How does a small helical protein hold on to a surface where nonpolar side chains lie among charged ones and exposed backbone? Burying the nonpolar groups is favorable, but any polar group buried with them gives up water and needs a new partner. The target here is a Rho RNA-BD domain-containing protein from the Bacteroidota/Chlorobiota group. Nothing has been tested at the bench: structures and effects on binding are all a model's predictions.

Target sequence: MSLIKKQPVKKTDEKKDVTINELIELLNNMGYRVRIEKGTFKGGFCLLREEKIFLLKKDLEQDKKISILASNIAEIGVEDIFIKPNLRELIENASTEEG

Starting binder: SSIEKYIEMLEDHLEMVKYLLESELKEYEKKGKLDEKEVIKIERLRKEAERIYNKYLKKLKDMEKRGELTEEDAQRIYRELREELERLLRELNN

A model of the two together, with the target as the first chain:
Amino acid sequence: MSLIKKQPVKKTDEKKDVTINELIELLNNMGYRVRIEKGTFKGGFCLLREEKIFLLKKDLEQDKKISILASNIAEIGVEDIFIKPNLRELIENASTEEG
Amino acid sequence: SSIEKYIEMLEDHLEMVKYLLESELKEYEKKGKLDEKEVIKIERLRKEAERIYNKYLKKLKDMEKRGELTEEDAQRIYRELREELERLLRELNN
């Protein structure tokens, strides 16, 4: 097989990367160590050896990363934490997506 | 259907736990501390994680089959699975 172009068809969005980094930073401030690794999981949080871990799949689209980060942060709970209004709205929308 | 969504969530959490267990073995190997006891312990925990997953998957499927599964029931089953798997991961404390 000849060389196949490796570049994704879709262009990465800098604004979405900013949002992803803000969500990761929020997890760090909540005491979670974020691990971005290759695997069959998509992402989630747990306690491993007394350490709060958030595992995120490396090769996800930006929108999927945002969805996974936001919905899991909503599950952890953020009522006692200062969060920028736009980021808080994103997290709250992820938790009320069903209604 | 909504059950497919919850099956995927249970499965995803199991895959994360299995990945973390394998990662622990690799860290021991890297540090030259891997021995037979750790391998046996990790393999036992992996089998137990799969057993826990199958227990909750059966609960979820049985409730749907009886027409009794609500979104709240599915969410509770998922949270119970996560709690049991987290308890299992705490056994890595040796």

The binder's helix 1 lies across the target's F41, C46 and L55, while helix 3 reaches target L47, R49 and E75. Every replacement is in the binder. Each mutant is compared with the baseline, the best design so far, which at first is the starting binder.

What happens when L20F in helix 1 is combined with L92D in helix 3?

Result: Predicted affinity decreases. Binder L20 rests on target L55, and the larger phenylalanine also reaches L48 and I53. However, D92 gives up the leucine's packing and backbone hydrogen bond with target R49, and binder Y28 and E86 lose their hydrogen bonds to the target. These losses may outweigh the added packing.

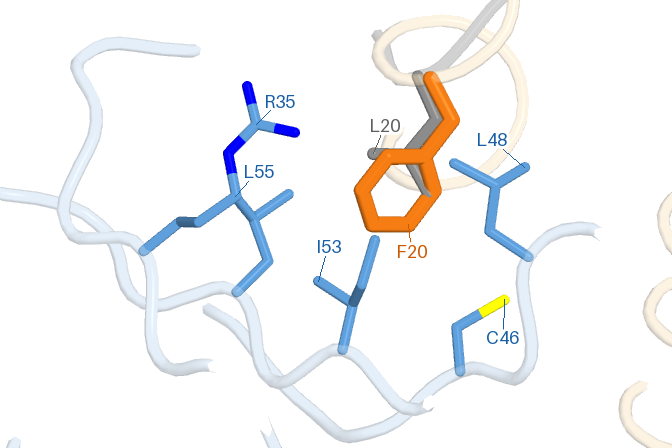
L20F beside target L48, I53 and L55, with the old side chain gray, the new one orange and target residues blue. Here and below, any dashes link polar atoms that lie close in one sampled model; the text follows the consensus of the predictions, so the two can differ.

How does the binder fare with Y19V and L20Q, neighbors in helix 1?

Result: It is a far poorer predicted binder, with no reliable placement on the target. In the baseline, Y19 hydrogen-bonds to target E37 and covers F41 and L55, with L20 also on L55. Shrinking one side chain and making the other polar plausibly strips this patch of its nonpolar cover.

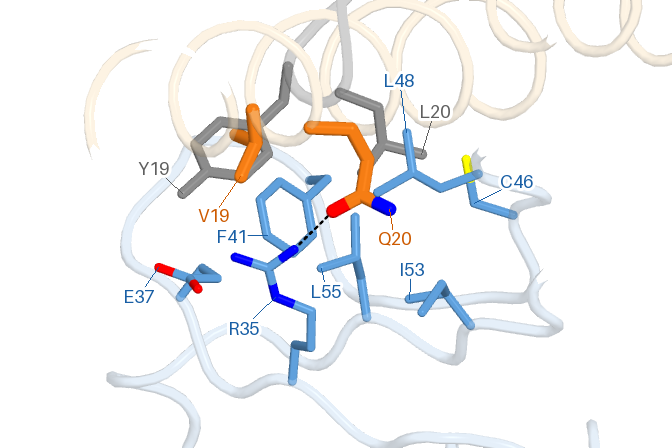
Y19V and L20Q with target E37, F41 and L55.

What about E8S and L20M, both in helix 1?

Result: The pair is expected to hurt. Binder E8 has no lasting target contact, and serine only grazes target K42. M20 leaves target L55 for R35, L48 and I53. Methionine is still nonpolar, but its flexible chain may fit this spot less well than leucine.

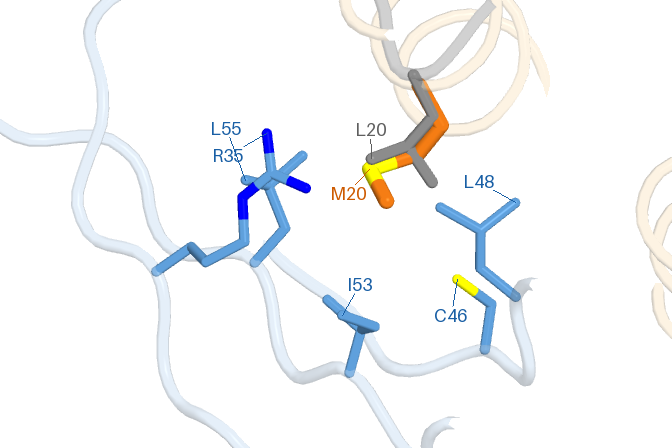
L20M among target R35, L48, I53 and L55.

What follows from R79E and L89K in helix 3?

Result: This mutant is predicted to bind much worse. E79 loses the arginine's salt bridge to target E75 and brings a like charge instead. K89 leaves target C46, packs against L47 and L48, and hydrogen-bonds to the L47 backbone. The binder shifts, and its E86 loses hold of L47. Either change of charge could be responsible.

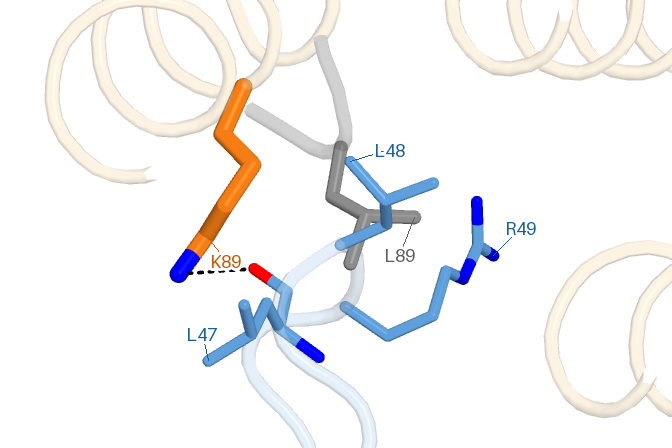
L89K near target L47, L48 and R49, with the old binder laid onto the new pose.

Suppose the replacements are L20A in helix 1 and R82I in helix 3. What is the effect?

Result: Predicted affinity decreases sharply. A20 touches target L48 in place of L55. Binder R82 packs against target E75 and forms a salt bridge with it, whereas isoleucine makes no stable contact. The mutant thus gives up both nonpolar bulk and a charge pair, and their shares cannot be separated.

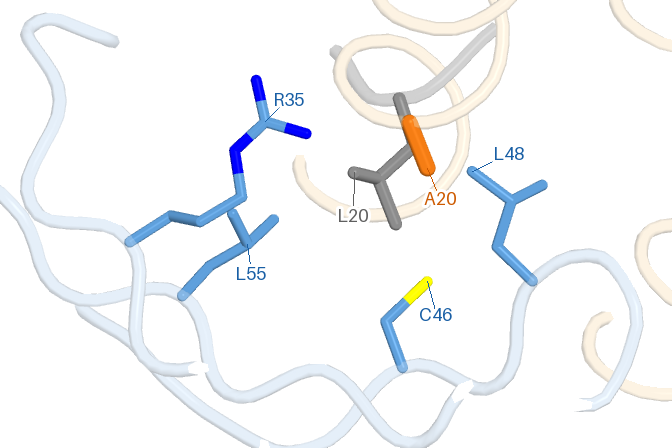
L20A with target C46, L48 and L55.

What do M16F in helix 1 and N94D at the binder's C-terminus do?

Result: They are expected to hurt badly. F16 retains the methionine's contacts with target G44, C46 and L55 and adds F45, while position 94 stays off the target. Elsewhere, binder E8 gains a salt bridge to target K42 and binder R82 loses its bridge to E75. The contacts hardly explain so large a loss, though a rigid ring may sit awkwardly against the target backbone.

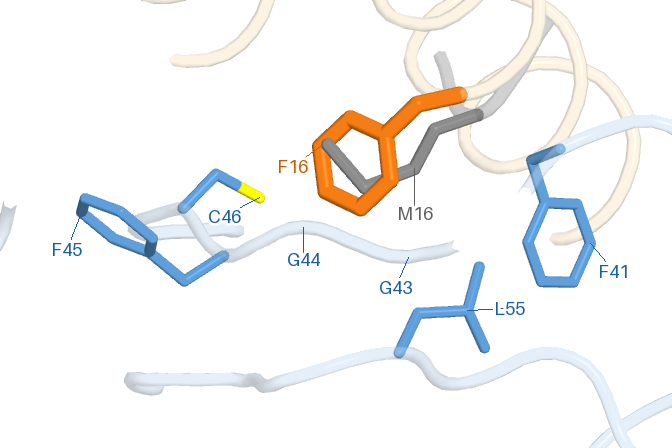
M16F over target G44, F45, C46 and L55.

How do L20K and S23E, about a turn apart on helix 1, affect binding?

Result: The mutant is a much poorer predicted binder, and the model cannot settle on a pose. Lysine puts a charge where leucine meets target L55, probably at a cost in lost hydration. Glutamate could in principle pair with target R35, but it is longer than the serine that hydrogen-bonds there.

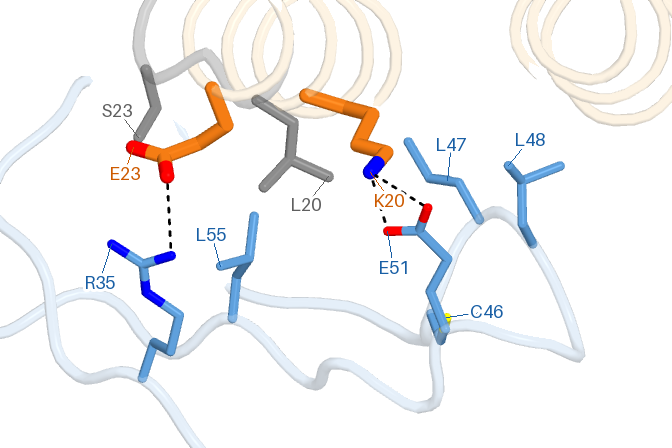
L20K and S23E near target R35, L48 and L55.

What is the outcome of L20I with L89Y?

Result: The binder is predicted to bind worse. I20 contacts target L48 instead of L55. Y89 keeps target C46 and spreads onto L47 and L48, while binder Y28 loses its hydrogen bond to target R49. Shape may matter as well as nonpolar character, since isoleucine branches closer to the backbone than leucine does.

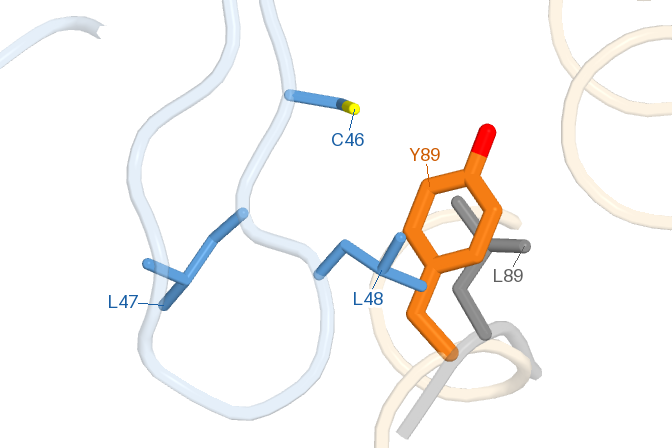
L89Y beside target C46, L47 and L48.

What if E24K in helix 1 accompanies L89Q in helix 3?

Result: Predicted affinity decreases steeply, and no trustworthy pose emerges. Binder E24 forms a salt bridge with target R49, which lysine would be likely to repel. Glutamine also places a polar amide where leucine covers target C46. Both are plausible causes.

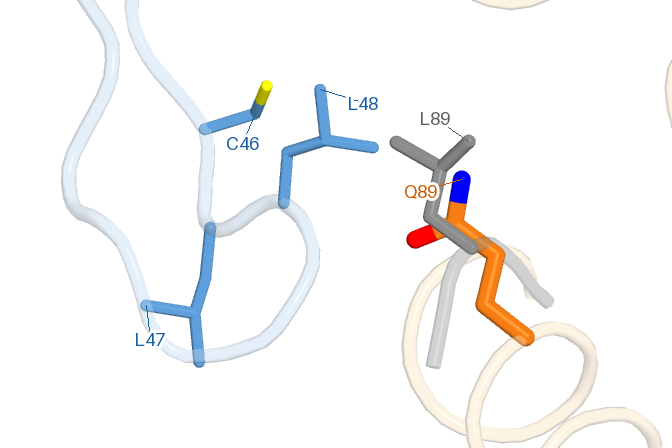
L89Q with target C46, L47 and L48, the mutant laid onto the earlier design's pose.

How does helix 1 respond to E15Y and Y19I?

Result: The mutant is predicted to bind far worse. Y15 packs on target G39 and F41 but lacks the glutamate's hydrogen bond to T40. I19 keeps target F41 and L55 but no longer reaches E37. Nonpolar contact survives, so the lost polar bond or the missing ring at 19 may be what counts.

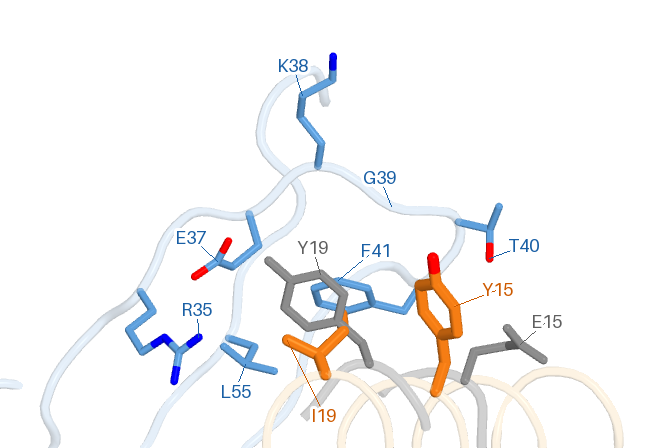
Y19I and E15Y with target E37, G39, T40, F41 and L55.

What comes of E71M and R79K in helix 3?

Result: Predicted affinity is essentially unchanged, and the baseline stays. Binder E71 has no persistent contact, and methionine merely brushes target G99. K79 keeps a positive charge but loses the salt bridge to target E75, which suggests that this particular bridge is dispensable.

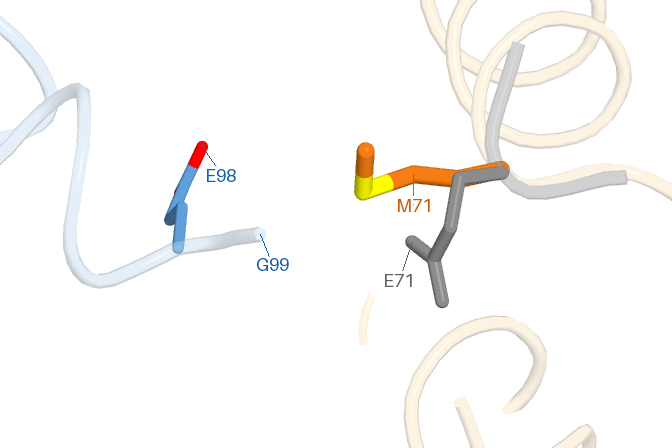
E71M near target E98 and G99.

How do Y19F and L20K perform together?

Result: They make a far poorer predicted binder that cannot be placed with confidence. F19 keeps the ring but lacks the hydroxyl that bonds to target E37. K20 again brings charge to the leucine's site on target L55. Both mutants with this lysine lose their pose, which casts suspicion on it without isolating it.

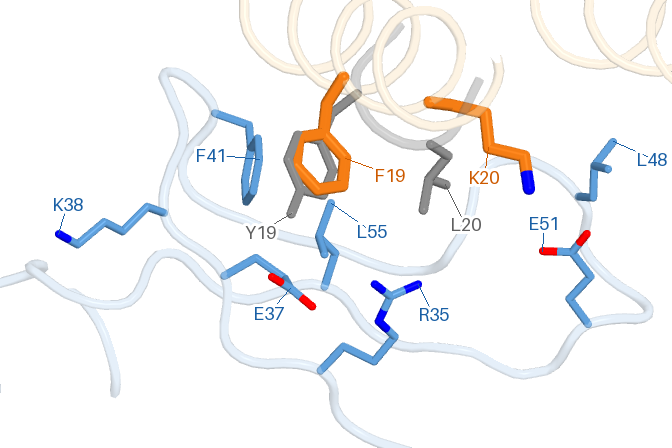
Y19F and L20K with target E37, F41, L48 and L55.

What is the effect of E71R and Q75R in helix 3?

Result: Predicted affinity increases, and this mutant becomes the baseline. Neither original residue holds the target. R71 now hydrogen-bonds to the backbone of target T96 and E97, while binder R75 lightly touches target S95. Arginine's length and hydrogen-bond donors suit exposed carbonyls, and the added positive charge probably complements the target's acidic tail. The two replacements share the credit.

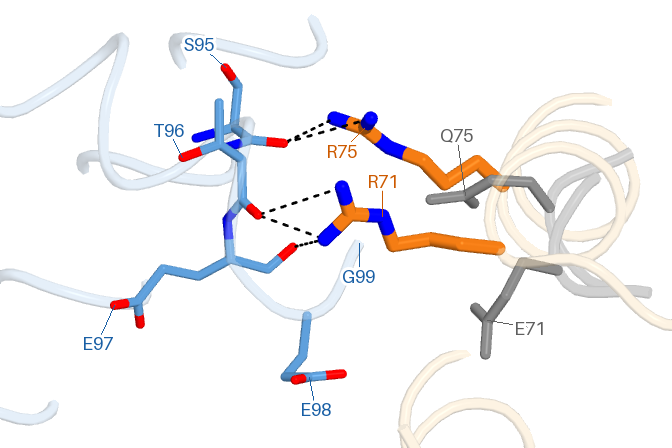
E71R and Q75R beside target S95, T96, E97 and E98.

With both arginines carried forward, what do Y19D and E86A do?

Result: They are expected to hurt. D19 keeps only target F41, losing E37 and L55, and brings an acid near the acidic E37. In helix 3, A86 cannot form the glutamate's hydrogen bond to the target L47 backbone and scarcely reaches that residue. Both helices lose some grip.

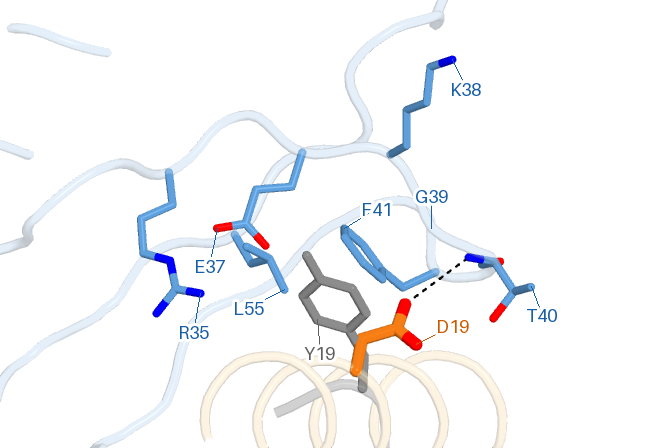
Y19D with target E37, F41 and L55.

What about S1Y at the binder's N-terminus with D12L in helix 1?

Result: Predicted affinity decreases greatly. Y1 only skims target E98. Binder D12 packs against target F41 and K42 and hydrogen-bonds to the backbone of K42 and G43, whereas leucine keeps just the K42 packing. Binder E15 also lets go of target T40 and F41. The aspartate may position this target loop for its neighbors.

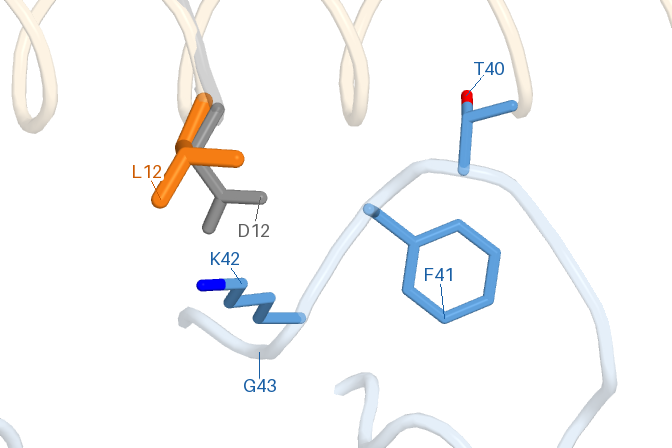
D12L beside target T40, F41, K42 and G43.

How does the binder take K5R in helix 1 and N93S in helix 3?

Result: It is predicted to bind about as well as before, so the baseline stands. R5 trades the lysine's hydrogen bond to the target E98 backbone for glancing contact with E97 and E98. S93 has less contact with target R49 than asparagine does. These peripheral contacts seem to contribute little.

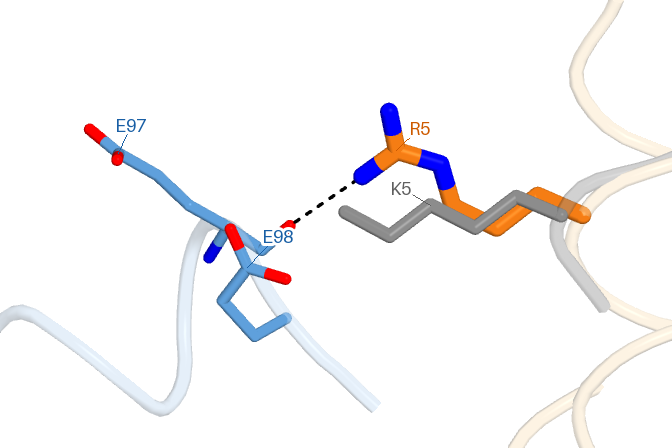
K5R near target E97 and E98.

What happens with Y19I and R71N?

Result: This mutant is predicted to bind much worse. I19 touches target F41 but neither E37 nor L55, and binder E15 loses its hydrogen bond to target T40. The shorter N71 gives up the arginine's bonds to the backbone of target T96 and E97. Separate parts of the interface loosen at once, so neither replacement can take all the blame.

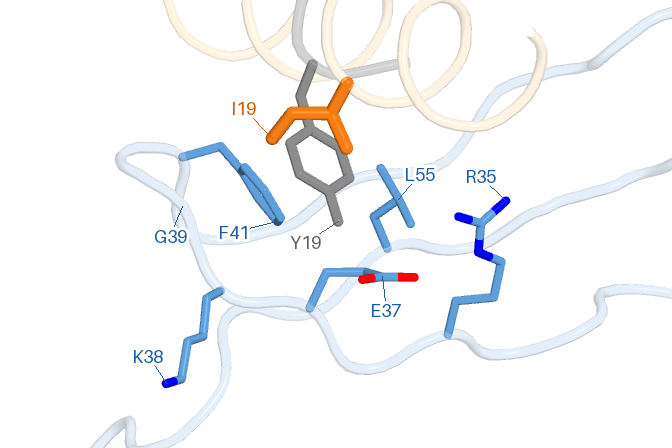
Y19I with target E37, F41 and L55.

What results from pairing D12L with Y78L in helix 3?

Result: The pair is expected to hurt severely. L12 again lacks the bonds to the backbone of target K42 and G43, and binder E15 again loses its bond to T40. Binder Y78 just grazes target N72, while L78 packs on target E75 and binder R82 stops packing there. The repeated pattern points toward D12L, although it is never tested alone.

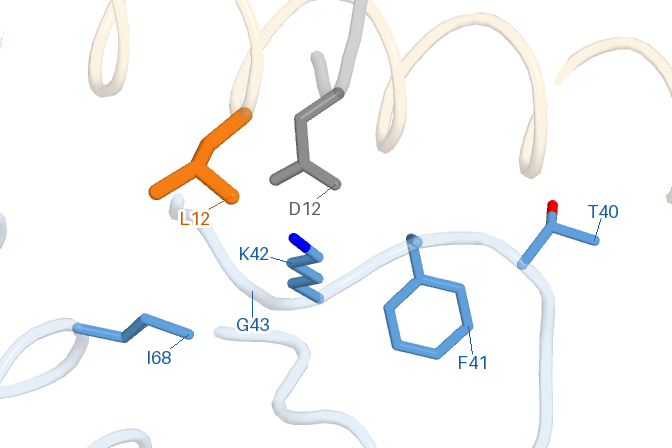
D12L with target T40, F41, K42 and G43.

How does Y19F fare alongside Y78K?

Result: The mutant is a better predicted binder and becomes the baseline. F19 loses the hydrogen bond to target E37 but still packs on E37, F41 and L55, suggesting that the ring matters more than the hydroxyl. K78 replaces a marginal contact with salt bridges to target E75 and E98, a plausible though unisolated source of the gain. Since phenylalanine is accommodated here, lysine at 20 looks the likelier culprit in the earlier Y19F mutant.

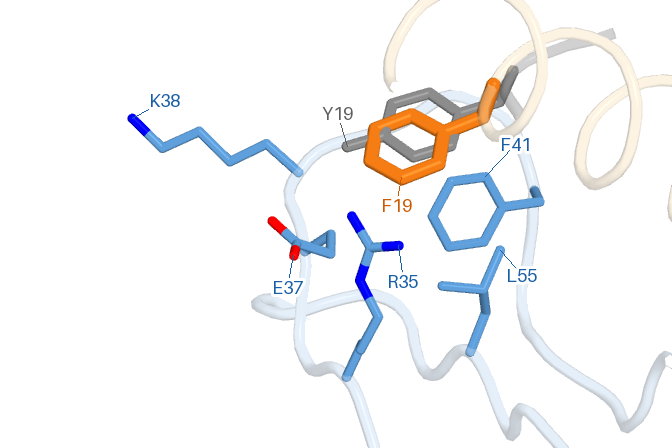
Y19F with target E37, F41 and L55.

This mutant is the best design overall. It carries Y19F, E71R, Q75R and Y78K, has a confidently modelled interface, and is predicted to bind better than the starting binder.

Final binder: SSIEKYIEMLEDHLEMVKFLLESELKEYEKKGKLDEKEVIKIERLRKEAERIYNKYLKKLKDMEKRGELTREDARRIKRELREELERLLRELNN

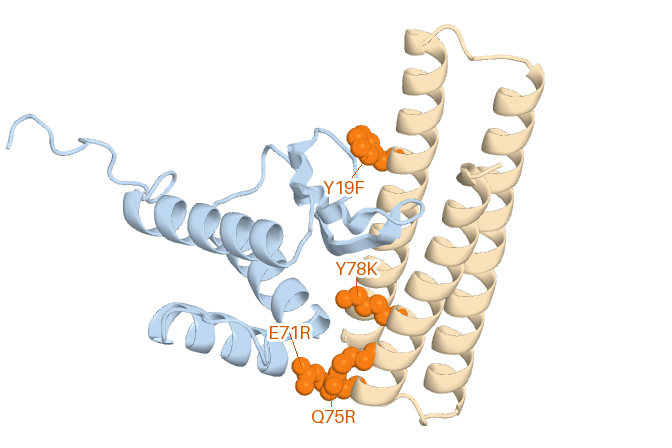
The whole final complex, with the target pale blue, the binder pale orange and side chains that differ from the start as orange spheres.

What, then, does this target want? Because replacements come in pairs, each preference is an inference. The predictions favor a nonpolar core on helix 1: flexible methionine at 16 against target F41, G43, G44 and L55, an aromatic ring at 19 over F41 and L55, and leucine at 20 on C46, L48 and L55. Leucine at 89 extends this cover from helix 3.

Around the core, they favor keeping the polar partners: binder D12 for the backbone of target K42 and G43, E15 for T40, S23 for R35, E24 for R49 and E86 for the L47 backbone. The predicted gains come with long, positive side chains on helix 3. Binder R71 bonds to the backbone of the target's tail, with R75 nearby, while K78 pairs with target E75 and E98, and R82 with E75.

The predictions argue against charged or polar side chains at 20 and 89, a ring at 16, losing the ring at 19, leucine at 12, and reversing the charges that face target R49 and E75. Extra nonpolar contact is not enough to raise predicted affinity in the mutants that also give up hydrogen bonds or salt bridges.